# Refining a nanobody against Csm2, one trial at a time

The target is Csm2 from Bacteroidota, a small subunit of a type III CRISPR complex. The site is a mostly helical surface that mixes nonpolar patches with charged side chains, and the binder is a 117-residue nanobody.

Target sequence: MPTKIHPSILTNGITDVEPFREWGQHLATARDEKGRDAKLTTAQIRKFFGEVKKIQADFENKKGEIILLTPKLAYAVGRDKGKIGLKSLYDLLTPLIAEINKDKARFRVFVQVFEAIVAYHKEFVKE

Starting nanobody: QVQLQESGGGLVQPGGSLRLSCAASGFTDEILYNRWYRQAPGEEREFVAFILNPLGITNYADSVKGRFTISRDNGKNTLYLQMNSLKPEDTAVYFCVATTEGLDTSWGQGTQVTVSS

Folding the sequences together gives this model.
């Protein structure tokens, strides 16, 4: 299992990127208990990454939307029938989202974490 | 769609150096990260190096660590691969690769590097 990313990263800053590589690989290659493909797809990660980038582009007007990412992720997980890839993204991101508190510096670190995971996911996913 | 053009390949003796360049144009999204891949005749394409633009995180294949350095200029126009201490096994076509923030991936056409004793 990938190394947990504790919400304290939002205030302490990034000191180790290996957990991001581990998470990117896990999301891109996840299998269910029968060995069937359960990965997070490029389309799925693009959707949520795109929403985060839109908030970043207009932070002062959109910072209130950050907490709403959690129910959007939960809805998507339900529609995906709880497949491991998207569920793992939910489990990874929601503790971080809960601690942003509309803080610009915390949001910046959150975006950096997500950007790294997105890049590593793309490195490992079969397209 | 990002368009990529490699240059700087050529013939070099073992132990020599080359610097590859890759010019990027035609993009509508910011580039999230870049890679170099290589392909020797009859082989599958092989990962060489990776750079994540926002944090400057780099990663290298074990076979090139300590010898190759990936970098970008501040304007995000040009990707580089500095290749030092070249060996015959580094002979390949080298491709630059870009993935945008929209997660679209583009490949260059490649530049030939030949290391010959």

Every structure and every effect on binding described here is computed, not measured. Residues are numbered sequentially along each chain, not by an antibody scheme. Each trial makes substitutions in the best nanobody so far, called the reference, and is compared with it.

## CDR2 and the neighbouring loops

Trial 1 makes Leu52Phe and Leu55Phe in CDR2, where the leucines rest against target Ala116 and against target Ile14 and Gln112, respectively. The binder carrying both is predicted to fall far behind the reference. It has no reliable bound pose, perhaps because two rigid rings need more room than this surface offers.

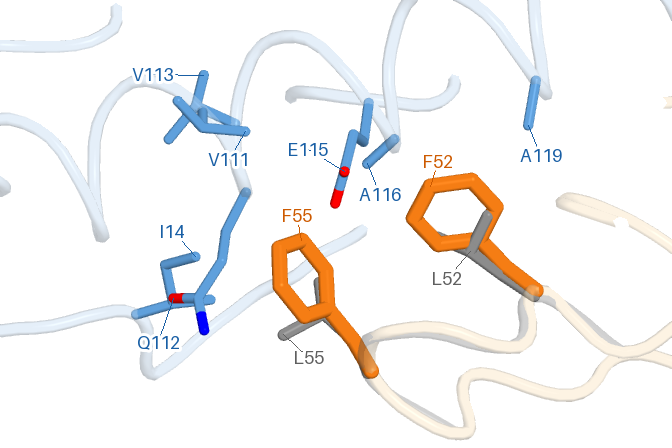
Leu52Phe and Leu55Phe laid onto the reference pose near target Ile14, Gln112 and Ala116, with old side chains gray, new ones orange and target residues blue. In every panel, a dashed line is a polar contact in that particular model; a bond that most other predictions lack is treated as absent in the text.

Trial 2 makes Pro54Ser, replacing a CDR2 proline that lies against target Glu115. This renders the binder much stickier in the prediction, and the variant becomes the reference. Ser54 hydrogen-bonds to Glu115, which proline cannot do, and that probably explains the gain. Elsewhere, binder Glu101 picks up target Phe49, while binder Asp104 loses its salt bridge to target Arg46.

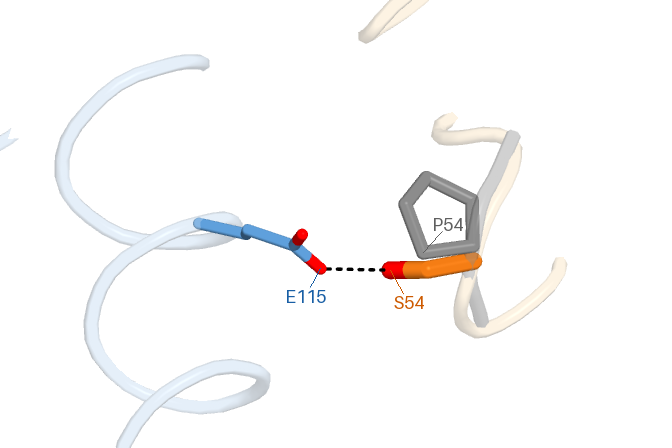
Pro54Ser beside target Glu115.

Trial 3 combines Arg35Trp in CDR1 with Glu101Asn in CDR3. Arg35 forms a salt bridge with target Glu123; Glu101 forms one with target Lys53, touches Phe49 and sits near the like-charged Glu115. The pair severely impairs predicted binding, and no dependable pose emerges. Both salt bridges are given up and a bulky ring is added, so the cause cannot be singled out.

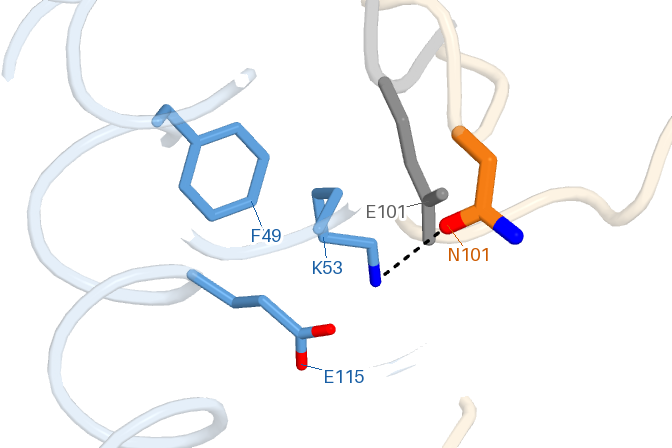
Glu101Asn with target Phe49, Lys53 and Glu115.

Trial 4 makes Leu52Glu and Ile57Phe, at CDR2 residues that contact target Ala116 and Val17, respectively. This binder is expected to underperform the reference by a wide margin. Its placement on the target is uncertain. A carboxylate may be poorly suited to a nonpolar contact close to target Glu115, though the ring at 57 could also be responsible.

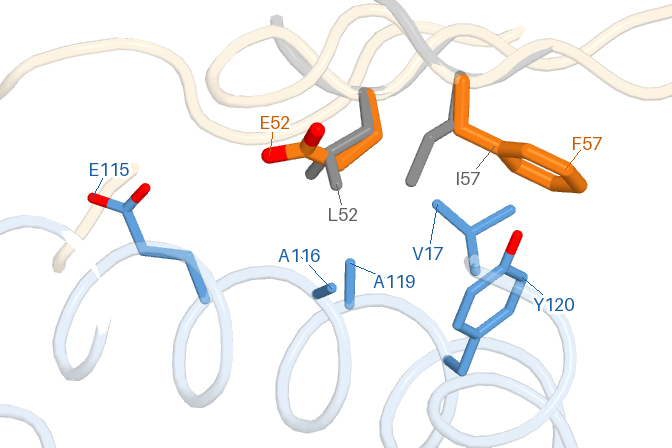
Leu52Glu and Ile57Phe laid onto the reference pose near target Val17, Glu115, Ala116 and Tyr120.

## Around the target's lysines and glutamates

Trial 5 pairs Tyr33Ala with Glu101Tyr. Tyr33, in CDR1, lies against target Ala119, Lys122 and Glu123 and hydrogen-bonds to the last, while Glu101 pairs with target Lys53. The substitutions leave the modelled binder less sticky. Ala33 only grazes Ala119, and Tyr101 contacts target Phe49, Lys53 and Glu115 without a salt bridge. New hydrogen bonds, from binder Arg35 to the target Ala119 backbone and from binder Asn59 to target Tyr120, apparently do not compensate.

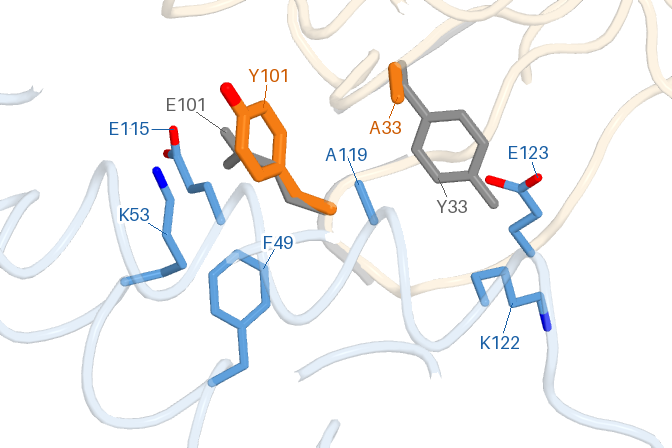
Tyr33Ala and Glu101Tyr with target Phe49, Lys53, Ala119 and Glu123.

Trial 6 makes Arg35Lys, Glu101Asn and Thr105Asp. The first two old residues form salt bridges with target Glu123 and Lys53, and Thr105 in CDR3 just brushes target Lys122. Together the substitutions improve predicted binding, and all three are carried forward.

Lys35 keeps the bridge to Glu123, Asn101 still touches Phe49 and Lys53, and Asp105 gains a bridge to Lys122, although binder Tyr33 and Leu103 each lose an interaction with that lysine. The new charge pair and the removal of an acid near target Glu115 may both help. Since Asn101 is accepted here, Trp35 becomes the likelier problem in trial 3.

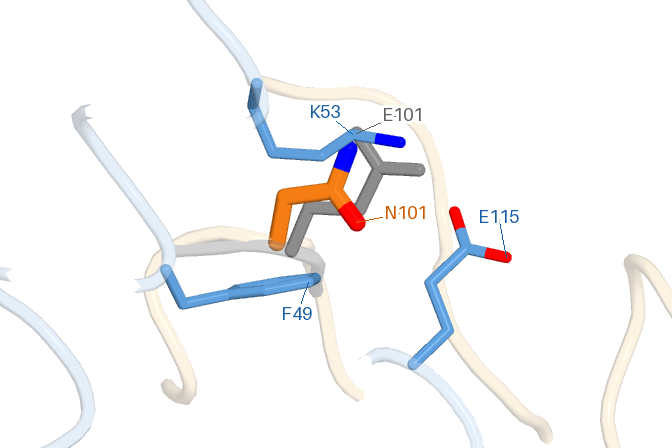
Glu101Asn shown with target Phe49, Lys53 and Glu115.

## Nonpolar contacts and hydrogen bonds in CDR1 and CDR2

Trial 7 makes Ile57Leu, at the contact with target Val17. The variant roughly matches the reference in predicted binding and is not kept. Leucine touches the same valine, suggesting that either isomer can cover this nonpolar spot.

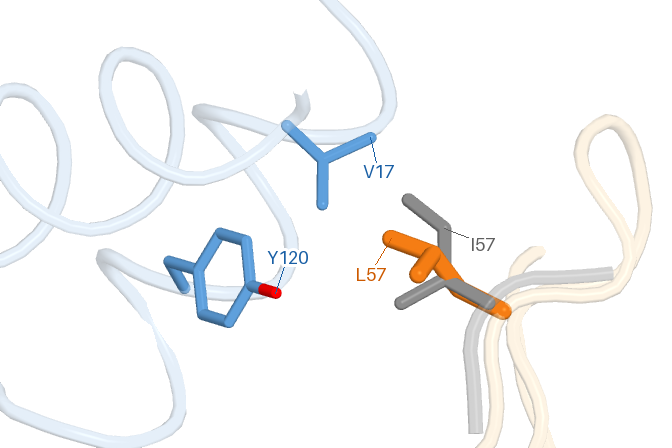
Ile57Leu near target Val17 and Tyr120.

Trial 8 combines Leu32Phe with Leu52Asp. Leu32 in CDR1 nestles against target Phe49, Glu115 and Ala119, and Leu52 covers target Ala116. The computed result is a far less sticky binder, with no convincing pose. As in trial 4, an acid at 52 is suspect, but crowding by Phe32 is also possible.

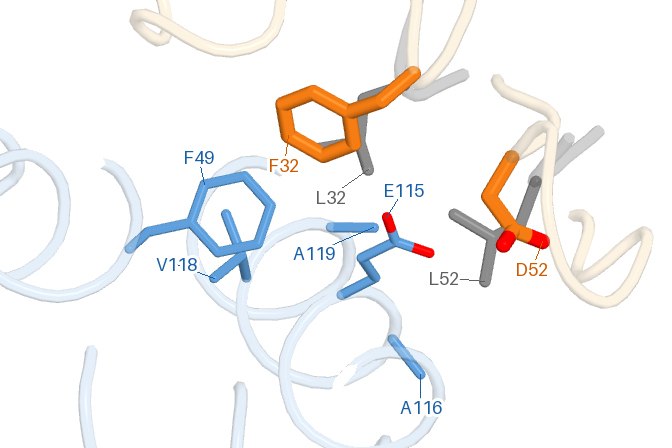
Leu32Phe and Leu52Asp with target Phe49, Glu115, Ala116 and Ala119.

Trial 9 makes Tyr33Ser and Ser54Thr, changing the residues that hydrogen-bond to target Glu123 and Glu115, respectively. The pair impairs predicted binding. Thr54 preserves its hydrogen bond, but Ser33 makes no lasting contact, and binder Leu32 loses target Ala119. The shortened side chain at 33 may contribute, though its effect is not isolated.

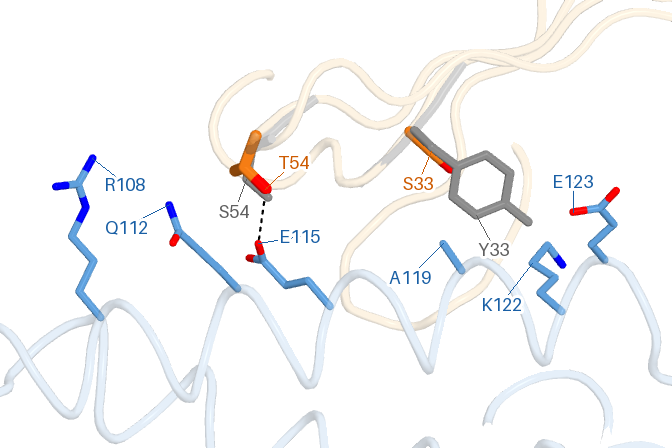
Tyr33Ser and Ser54Thr with target Glu115, Ala119 and Glu123.

Trial 10 pairs Tyr33Ala with Asn101Tyr. In the reference, Tyr33 touches target Ala119 and Glu123, and Asn101 touches target Phe49 and Lys53. This binder is predicted to perform about as well as the reference, which stays in place.

Ala33 has no stable contact, while Tyr101 retains both partners. Binder Phe47 reaches target Glu123, and binder Phe50 and Asn59 reach target Tyr120, perhaps making up the difference. The same two residues fared worse in trial 5, so their cost seems to depend on the surrounding sequence.

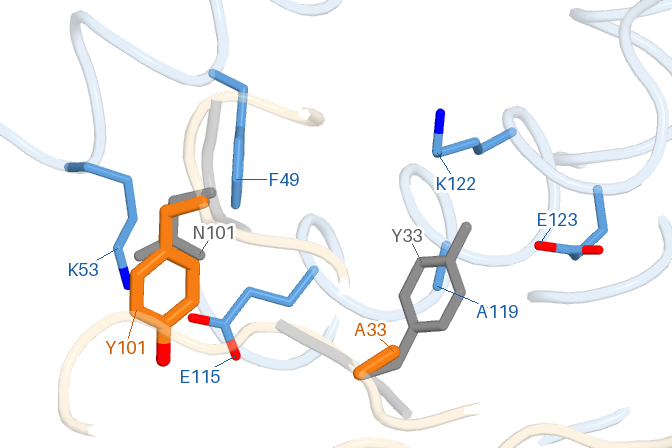
Tyr33Ala and Asn101Tyr with target Phe49, Lys53, Ala119 and Glu123.

## CDR3 near target Arg46

Trial 11 makes Glu30Ser and Gly102Ser. Glu30 in CDR1 has no consistent target contact, and Gly102 in CDR3 makes a backbone hydrogen bond to target Arg46. The substitutions render the binder stickier in the prediction, and both enter the reference. The contacts do not explain why: Ser30 is also unengaged, Ser102 keeps the same bond, and binder Leu32 loses target Ala119.

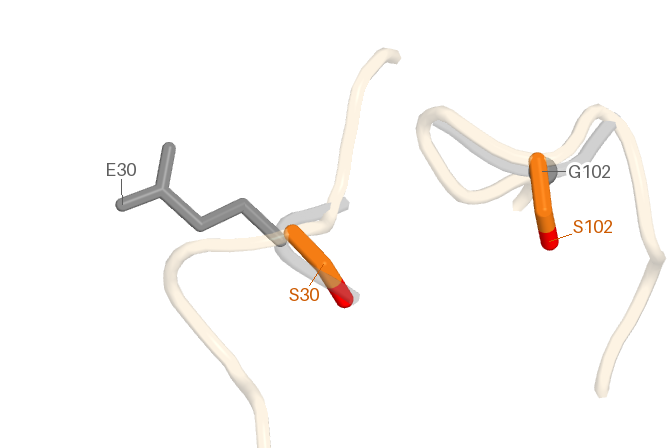
Glu30Ser and Gly102Ser, with no target residue close enough to be drawn.

Trial 12 makes Asp104Tyr, at a residue that in this reference again forms a salt bridge with target Arg46. Predicted binding hardly moves, and Asp104 stays. The tyrosine lies against the arginine, so ring packing plausibly stands in for the charge pair.

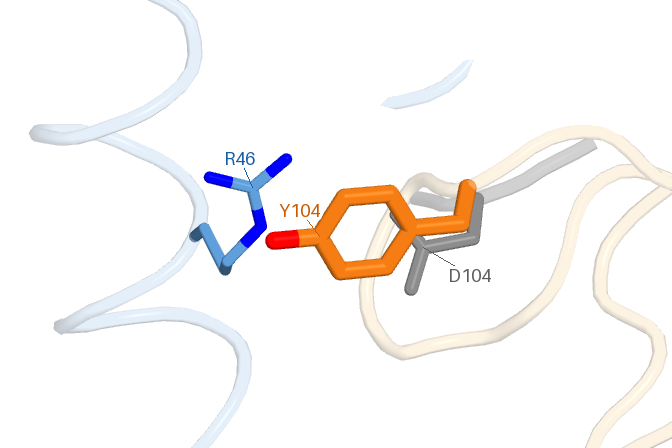
Asp104Tyr beside target Arg46.

## Across CDR2 and CDR3

Trial 13 combines Leu55Val, Thr99His and Asn101Ile. Leu55 contacts target Ile14 and Gln112, Thr99 skims target Lys122, and Asn101 contacts target Phe49 and Lys53. The triple variant is predicted to underperform the reference badly. Val55 loses Ile14 and Ile101 loses Lys53, while His99 presses against Lys122 and binder Leu32 and Leu103 gain contacts. With losses and gains mixed, the contacts identify no single cause.

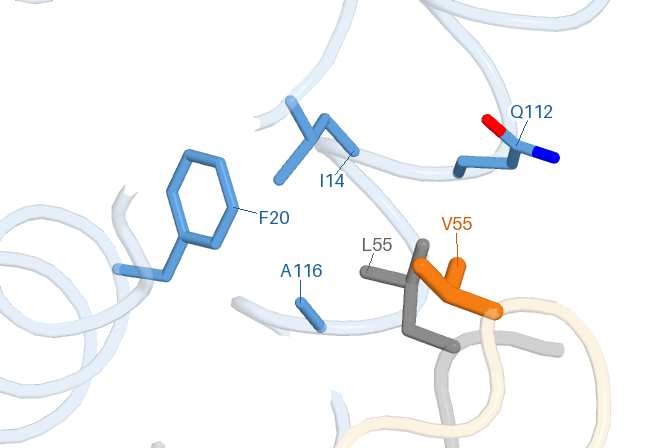
Leu55Val near target Ile14, Gln112 and Ala116.

Trial 14 makes Phe50Val and Ser54Glu in CDR2. Phe50 covers target Ala119 and Glu123, and Ser54 hydrogen-bonds to target Glu115. The modelled binder becomes much less sticky and lacks a trustworthy pose. Glu54 would probably repel Glu115, and valine would cover less surface than the ring; either could matter.

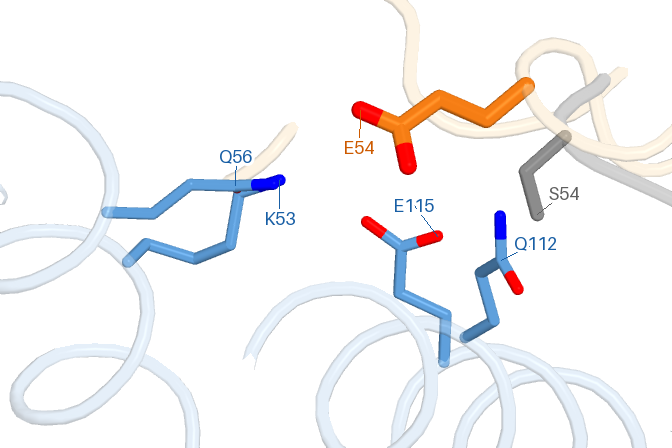
Ser54Glu with target Lys53, Gln112 and Glu115.

Trial 15 pairs Ser54Arg with Leu103Asp. Ser54 is the partner of target Glu115, while Leu103 in CDR3 sits among target Thr42, Arg46, Val118 and Lys122. The pair sharply impairs predicted binding, leaving the pose unresolved. Arginine may be too long for position 54 despite its complementary charge, and aspartate would forfeit the leucine's nonpolar packing.

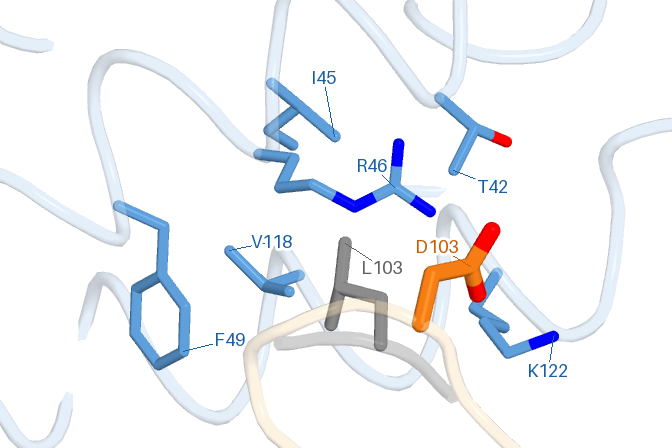
Leu103Asp laid onto the reference pose among target Thr42, Arg46, Phe49, Val118 and Lys122.

## CDR2 over target Ala116

Trial 16 makes Leu52Ile, at the contact with target Ala116. This binder is expected to be on a par with the reference and is not adopted. Ile52 also reaches target Ala119 and Tyr120, and binder Phe50 and Ile57 gain Tyr120, but binder Lys35 comes close to the like-charged target Lys122. The position appears to accept another aliphatic residue of the same size.

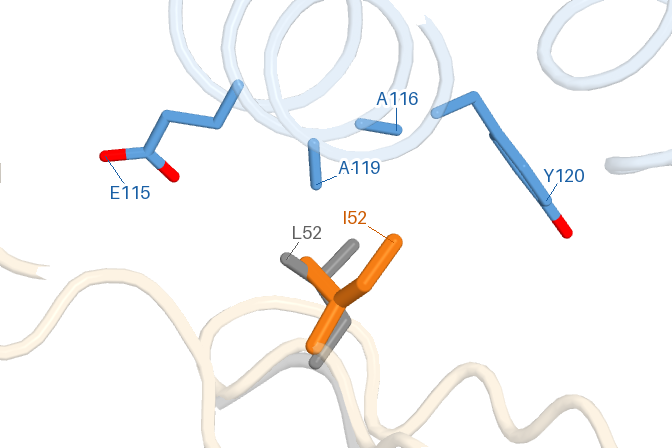
Leu52Ile with target Ala116, Ala119 and Tyr120.

Trial 17 makes Leu55Ile and Ile57Leu. Leu55 touches target Ile14 and Gln112, and Ile57 touches target Val17. The exchange renders the binder stickier in the prediction, and it becomes the reference.

Ile55 keeps only Gln112, whereas Leu57 spreads across target Val17, Ala116 and Tyr120. Binder framework residues Tyr37 and Phe47 engage target Glu123, while CDR3 sheds some packing and Lys35 nears target Lys122. Leu57 alone was neutral in trial 7, so the gain may come from Ile55, the combination or the changed background.

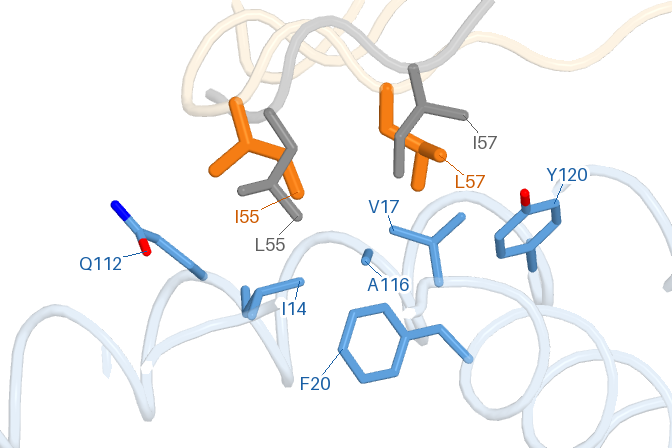
Leu55Ile and Ile57Leu with target Ile14, Val17, Gln112, Ala116 and Tyr120.

## The interface as a whole

The best design is that of trial 17, carrying Glu30Ser, Arg35Lys, Pro54Ser, Leu55Ile, Ile57Leu, Glu101Asn, Gly102Ser and Thr105Asp. It is predicted to bind far better than the starting nanobody, and its interface is modelled with confidence.

Final nanobody: QVQLQESGGGLVQPGGSLRLSCAASGFTDSILYNKWYRQAPGEEREFVAFILNSIGLTNYADSVKGRFTISRDNGKNTLYLQMNSLKPEDTAVYFCVATTNSLDDSWGQGTQVTVSS

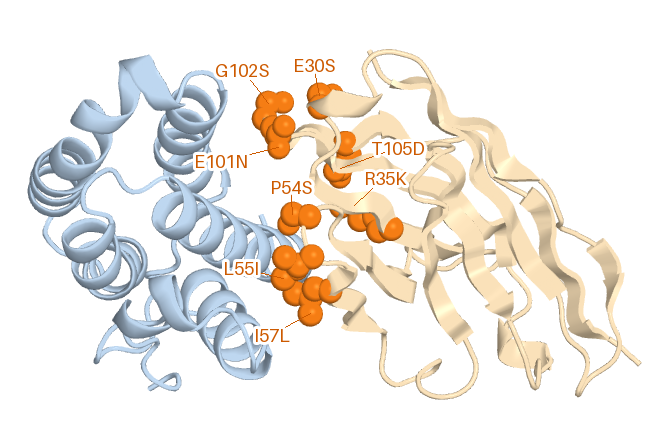
The whole final complex, with the target pale blue, the binder pale orange and side chains that differ from the start as orange spheres.

The predictions favor a small hydrogen-bond donor at binder position 54, facing target Glu115; serine there gives the only large gain traced to one substitution. They also favor complementary charges, with binder Lys35 opposite target Glu123 and binder Asp105 opposite target Lys122, alongside a neutral Asn101, although these three arrived together. Target Arg46 takes a backbone hydrogen bond from binder position 102 and accepts either aspartate or tyrosine at 104.

For packing, the predictions favor leucine or isoleucine at binder positions 52, 55 and 57, over target Ala116, Gln112 and Val17. Binder Leu32, Phe50 and Leu103 remain in the best design, covering target Phe49, Ala119, Tyr120 and Val118. Tyr33 is worth keeping for its hydrogen bond to target Glu123, though one variant manages without it.

The predictions argue against acids at binder positions 52 and 103, either charge at 54, valine at 50, and aromatic rings at 32, 35, 52, 55 or 57. Each of these was tried only alongside another substitution, so they are cautions rather than isolated effects.